# Side-chain swaps in a minibinder against bacterial arsenate reductase

The starting design was a 66-residue minibinder that laid two helices across a largely loop-built surface of bacterial arsenate reductase.

Target sequence: MASDDRPLRVLFLCTGNSCRSQMAEAWAGALLPKAIEAFSAGTYPVPLNPMAVRAMAEVGIDISRNLSKPLGDIAAQFDVIVTVCDSAREACPLVPGARVIHVGFDDPPRLARGARRDDEAMPHYRRVRDEIRAFIETLPGAILPAQPLHHLSSRSIP

Starting binder sequence: GEEEEEEELREIEELFYEIMHRLQRNYWADWERLEGDGEERERLEEFYRRIKMRLYAILRRAREAQ

Predicted structure:
């Protein structure tokens, strides 16, 4: 039959793959482990931001061993590409068969540019972290043509 | 044989990830040292991006050879 219950492969794409797309990948893995196989990449990567690591650790998700990476080094075809900044939407390659969704999140490093200490910077990372979580919680309704997740009233949160 | 090629790939991948984690830590240490010097932060960023892209190209070639 055409219904294959494999997880959808979802790529979260930003410019740096250092903060927002890493948070999105991590939230998807934590909240939707059976529905989504999550990936992230950058169109012009910079190293994983330690403030993003700290922000995710505060909610019990360890991304400290993640790496930022260019899109071309993920050996997978994607069902959905989620671009998380305007630059990533403009640079997103055409992928036959993939649905592209754009959600623009504020850039925490840019928001934090005036901070002198980590505790001044962290609220910007926390806000965007939590906005990304809220978006991830909407993904089953936005990307799944069938309704298996709607019939599961429970969330699997590690 | 195939076992030796698979072991060689695992060793390359292991080394690659170790190098990438060290580069990641070094980048942020340098970035912090360069606070207030936007031009040097741009040069640092370009330097690490270039190295990262070269290392990923090496890994891709190693995987394609399997």
């Amino acid at each position: 039959m055409a219904s294959d219950d494999r997880p959808l492969r979802v790529l979260f794409l930003c410019t740096g793959n250092s903060c927002r797309s890493q948070m999105a990948e991590a939230w998807a893995g934590a909240l939707l482990p059976k529905a989504i196989e999550a990936f992230s990449a950058g169109t012009y990567p910079v190293p994983l931001n330690p403030m993003a690591v700290r922000a995710m650790a505060e909610v019990g998700i360890d991304i400290s061993r993640n790496l930022s990476k260019p899109l071309g080094d993920i050996a997978a075809q994607f069902d959905v590409i989620v671009t998380v900044c305007d630059s990533a939407r403009e640079a997103c390659p055409l992928v036959p068969g993939a649905r592209v969704i754009h959600v623009g999140f504020d850039d925490p490093p840019r928001l934090a540019r005036g901070a002198r200490r980590d505790d001044e910077a962290m609220p910007h990372y926390r806000r965007v972290r939590d906005e990304i979580r809220a978006f991830i919680e909407t993904l089953p309704g936005a990307i799944l043509p069938a309704q298996p997740l709607h019939h599961l009233s429970s969330r699997s949160i590690p | 044989g195939e076992e030796e090629e698979e072991e060689e790939l695992r060793e390359i991948e292991e080394l690659f990830y170790e190098i990438m984690h060290r580069l990641q830590r070094n980048y942020w240490a340098d970035w912090e040292r360069l606070e207030g010097d936007g031009e040097e932060r741009e040069r640092l960023e370009e330097f690490y991006r270039r190295i990262k892209m070269r290392l990923y190209a090496i890994l891709r070639r190693a995987r394609e050879a399997q």

All structures and outcomes here came from computation, and none was measured in an assay.

On binder helix 1, Y17, M20 and H21 gathered around target L67, Y27 and W28 lay against target P47, and Q24 hydrogen-bonded to the target backbone. On helix 2, R49 engaged target Y44 and P45, while K52, M53 and Y56 covered target S68 to P70. Each variant was compared with the parent sequence, the best design at that point. All swaps were in the binder.

## R49K/Y56T

For the binder carrying R49K/Y56T, predicted association was on par with the parent sequence. K49 only grazed target Y44 and P45, whose backbone arginine had hydrogen-bonded, and the short T56 lost tyrosine's contacts around target P70. The binder shifted, bringing its F16 onto target L67 and its Y17 onto target R65, which may have compensated. Neither swap was kept.

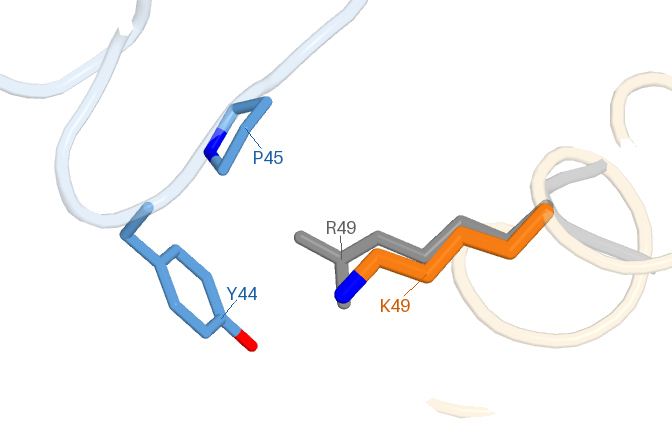
R49K beside target Y44 and P45, with the old binder laid onto the new pose, the old side chain gray, the new one orange and target residues blue. Throughout, dashed lines are the polar contacts of just the one model drawn; the text goes by what most predictions agree on, which may be fewer bonds.

## Y27W/R49Q

With Y27W/R49Q in place, predicted binding was weaker than for the parent sequence. The swaps enlarged the ring on target P47 and shortened the side chain that had reached target Y44 and P45. The variant could not be placed reliably, so its contacts offered no explanation.

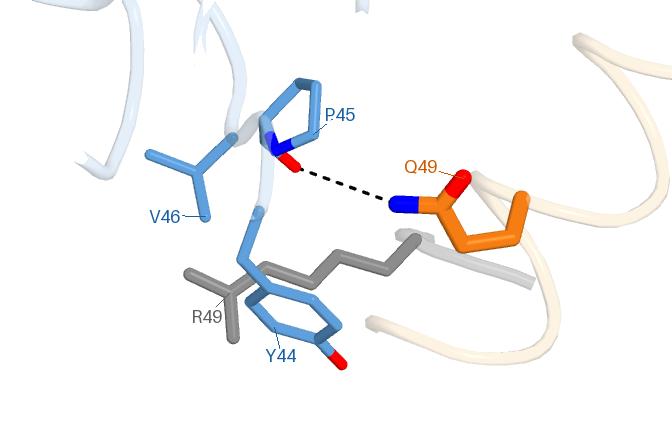
R49Q with target Y44, P45 and V46.

## K52R/Y56W

Applied to the parent sequence, K52R/Y56W was computed to be binding-neutral. R52 still met target P45, and W56 met target K69 and D73, but both positions lost their hydrogen bonds to target S68. Those bonds may have been dispensable, or offset by a new one from binder H21 to the backbone of target R65. The parent sequence was retained.

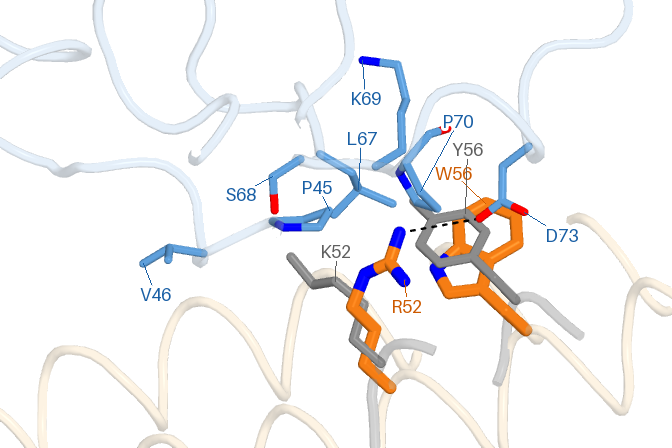
K52R/Y56W with target P45, S68, K69, P70 and D73.

## Y48F/K52M

The prediction for Y48F/K52M was greatly enhanced binding. Binder Y48 had made no steady contact, whereas F48 rested on target V46 and P47. M52 gave up lysine's hydrogen bonds to target S68 and lay against target P45 and P70. Removing a hydroxyl and a charge plausibly suited this nonpolar patch, although neither swap was tested alone. This variant became the parent sequence.

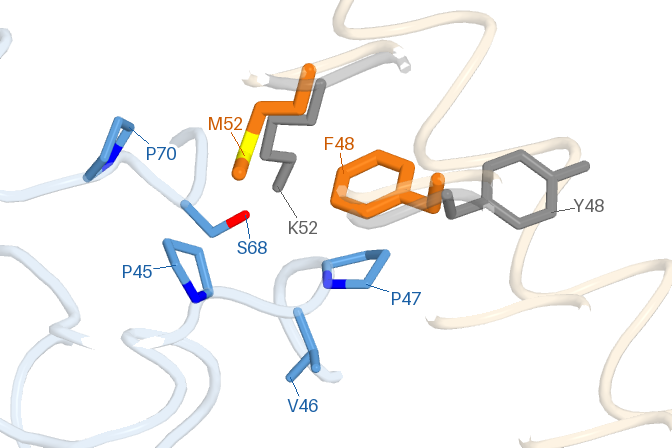
Y48F/K52M with target P45, V46, P47, S68 and P70.

## E7R/E45Q

Modelled binding held steady with E7R/E45Q. Binder position 7 made no lasting contact with either charge. E45 had leaned on target V46, while Q45 only brushed target Y44 and V46, suggesting that this contact mattered little. The swaps were not carried forward.

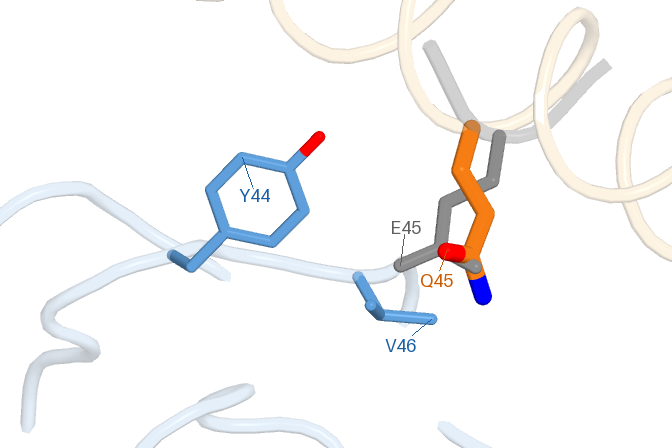
E45Q with target Y44 and V46.

## H21E/Y27G

For the binder carrying H21E/Y27G, predicted association was strongly disfavored relative to the parent sequence, and no dependable pose emerged. Binder H21 had touched target L67 and hydrogen-bonded to the backbone of target R65, while Y27 had covered target P47. Both rings were removed, and glycine also tends to destabilize helices, so either swap could have been responsible.

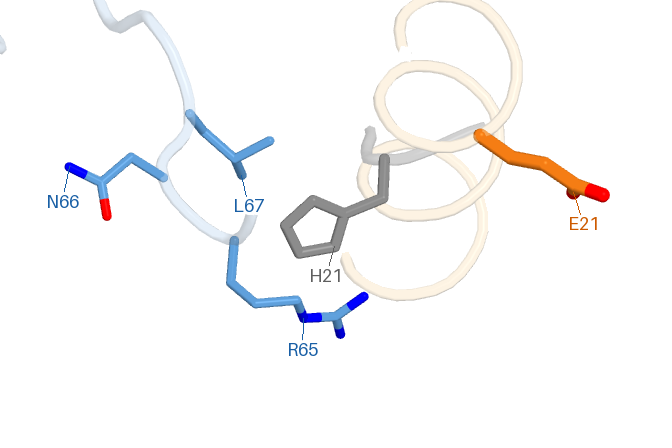
H21E with target R65, N66 and L67, the variant laid onto the earlier design's pose.

## M53V/Y56W

With M53V/Y56W in place, computed binding was weaker than for the parent sequence. The shorter V53 no longer reached target P70, and binder R49 lost its hydrogen bond to target Y44. W56 preserved tyrosine's contacts and added target L67. Valine, which is also a poor helix former, seemed the likelier cause, but it was not isolated.

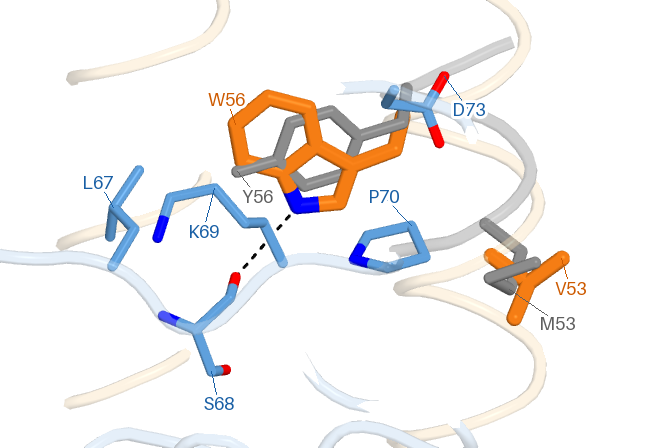
M53V/Y56W with target L67 to P70 and D73.

## Q24R/Y27I

Applied to the parent sequence, Q24R/Y27I was predicted to disfavor binding strongly, leaving the binder's placement uncertain. Binder Q24 had hydrogen-bonded to the backbone of target L48, N66 and S68. Its amide both donates and accepts hydrogen bonds, a role the longer, donor-only arginine side chain probably could not fill. Losing the binder's ring on target P47 may also have contributed.

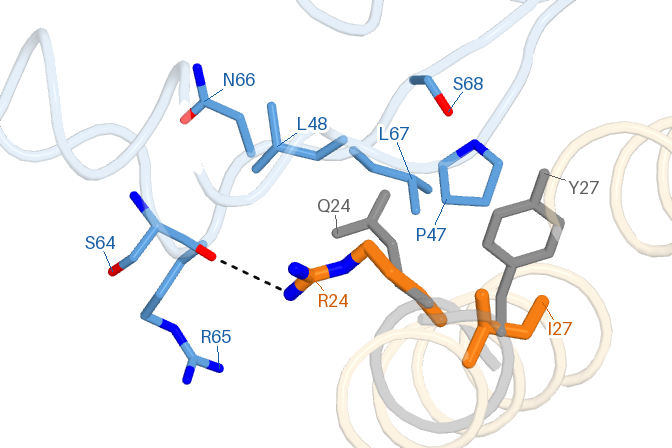
Q24R/Y27I with target P47, L48 and S64 to S68.

## Y27F/R49L

The prediction for Y27F/R49L was reduced binding. F27 stayed on target P47. L49 still touched target Y44 but could not form arginine's hydrogen bonds to that residue and the backbone of target P45, and binder E45 left target V46. The lost bonds offered a plausible explanation, though an earlier variant with lysine at 49 had been tolerated in a shifted pose.

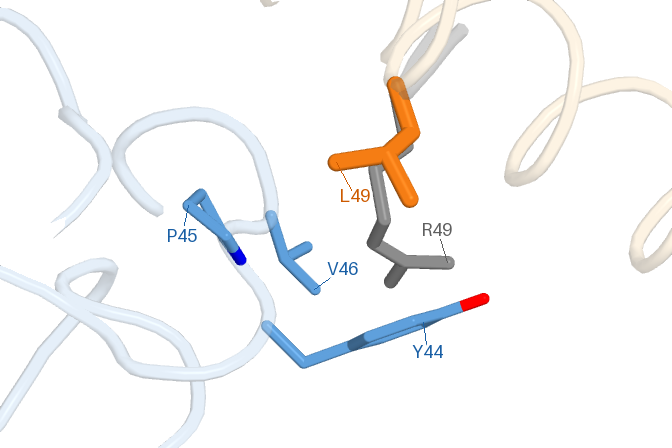
R49L with target Y44, P45 and V46.

## M53Q/A57L

Modelled binding was essentially unchanged by M53Q/A57L, and the pair was not kept. Q53 lost methionine's contact with target P70, and binder position 57 had no stable contact before or after. Losing the contact with target P70 was therefore unlikely to explain the M53V/Y56W result by itself.

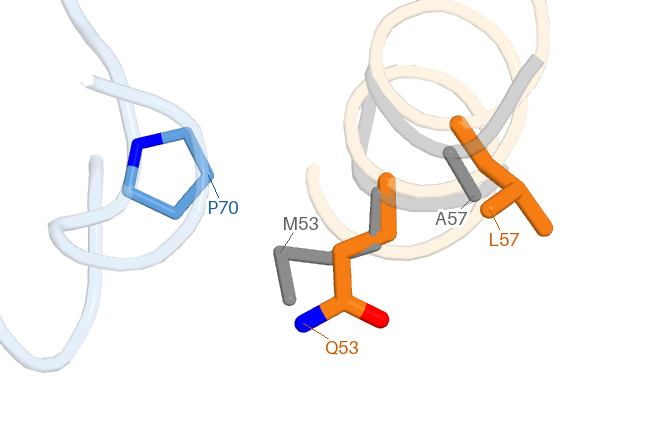
M53Q/A57L with target P70.

## W28N/E40L

For the binder carrying W28N/E40L, predicted association was strongly favored over the parent sequence. Binder W28 had spanned target P47 to P50, whereas N28 only skimmed target L48 and P50. Position 40 made no steady contact in either form.

The binder shifted, however. Its Y17 gained a hydrogen bond to target D73, its W31 met target P50 and its E35 met target R117, while its Q24 and F48 lost some contacts. Removing the bulky tryptophan may have allowed this seating, but an indirect effect of L40 could not be excluded. This variant became the parent sequence.

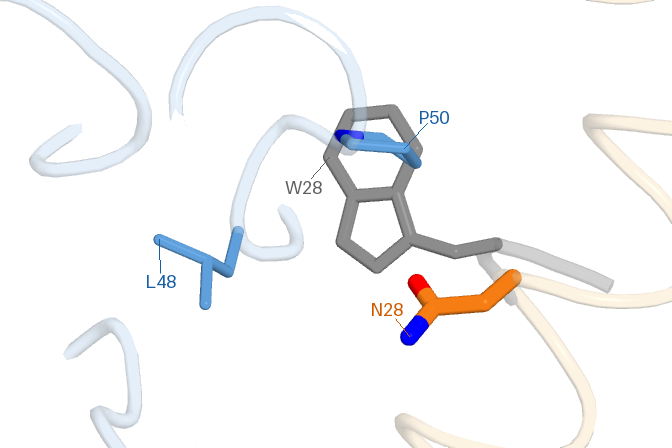
W28N with target L48 and P50, the old binder laid onto the new pose.

## R25E/E45Q

With R25E/E45Q in place, predicted binding was far weaker than for the parent sequence. E25 turned a like-charge approach to target R65 into a salt bridge, and Q45 touched target V46 and P47. However, binder Q24 lost its hydrogen bond to the backbone of target L48, E35 left target R117 and M52 left target V46. These losses may have outweighed the attractive new charge pair.

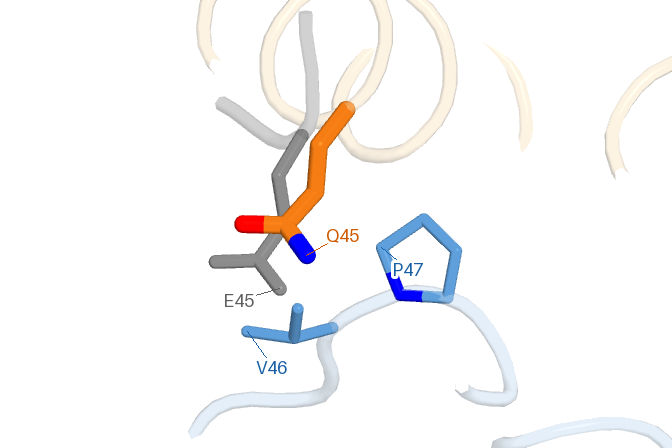
E45Q with target V46 and P47.

## Y17R/E32A

Applied to the parent sequence, Y17R/E32A was computed to be binding-neutral. R17 lost tyrosine's hydrogen bond to target D73 and most of its contact with target L67. A32 gave up a salt bridge to target R54 but also removed a negative charge near target D118. That relief, with a new hydrogen bond from binder H21 to target R65, may have balanced the losses. Neither swap was kept.

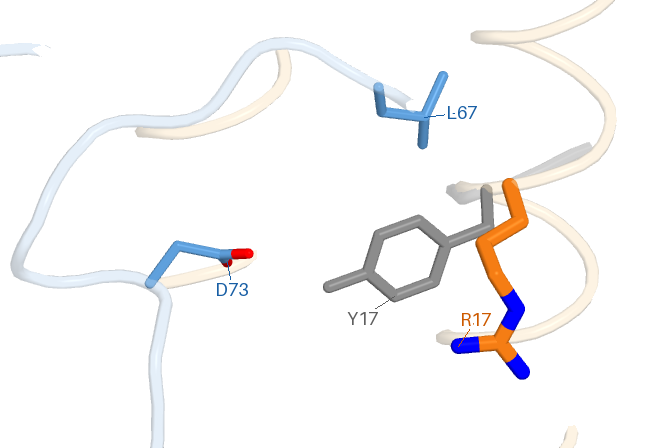
Y17R with target L67 and D73.

## Y27K/E42S

The prediction for Y27K/E42S was sharply reduced binding, with no trustworthy pose. Binder Y27 had rested on target P47 and P50, and E42 had formed a salt bridge with target R113. Aromatic rings stack well against proline, so lysine was probably a poor substitute, though the lost salt bridge could also have mattered.

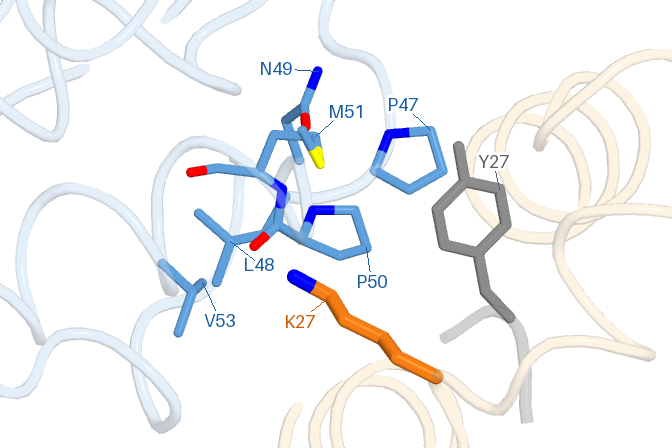
Y27K with target P47 to M51, the variant laid onto the earlier design's pose.

## Y56Q/L59K

Modelled binding worsened greatly with Y56Q/L59K, and the complex could not be positioned with confidence. Binder Y56 had hydrogen-bonded to the backbone of target S68 and covered target K69, P70 and D73, while L59 had scarcely reached target D73. Losing the ring may have been costly in this pose, but an earlier parent sequence had tolerated threonine there, and K59 may have contributed.

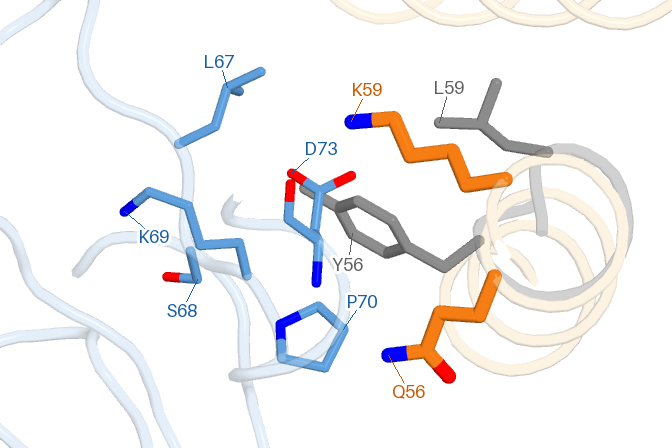
Y56Q/L59K with target L67 to P70 and D73, the variant laid onto the earlier design's pose.

## E14R/E45Q

For the binder carrying E14R/E45Q, predicted association was on par with the parent sequence, which was retained. Binder position 14 remained without steady contact, and Q45 stayed on target V46. Target D73 traded its hydrogen bond with binder Y17 for a salt bridge with binder R60. The tolerance of E45Q here pointed to R25E as the likelier liability in R25E/E45Q.

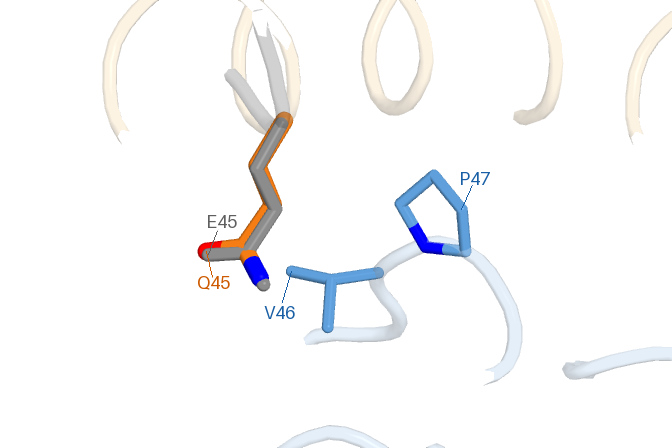
E45Q with target V46 and P47.

## W28N/E40L/Y48F/K52M and the target's preferences

The best design carried W28N/E40L/Y48F/K52M. It was predicted to bind far better than the starting design, with a confidently modelled interface.

Final binder sequence: GEEEEEEELREIEELFYEIMHRLQRNYNADWERLEGDGELRERLEEFFRRIMMRLYAILRRAREAQ

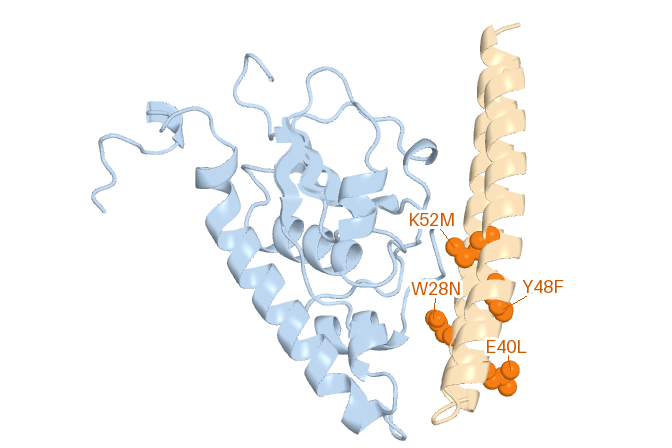
The whole final complex, with the target pale blue, the binder pale orange and the side chains of W28N/E40L/Y48F/K52M as orange spheres.

The predictions favored nonpolar cover for the target's proline-rich loops: binder F48 and M52 over target V46 and P47, and tyrosines at binder 27 and 56 against target P47, P50 and P70. They also favored keeping binder H21, Q24 and R49, which hydrogen-bonded to target R65, L48 and Y44, respectively. A smaller residue at binder 28, together with leucine at 40, accompanied the preferred pose, in which binder W31 reached target P50.

The predictions disfavored variants that removed the ring at binder 27, or placed arginine at 24, leucine or glutamine at 49, valine at 53 or glutamine at 56, although each result came from paired swaps. Changes at binder 7, 14, 17, 32 and 57 appeared tolerable. A new salt bridge was no guarantee of better predicted binding when packing and a backbone hydrogen bond were lost elsewhere.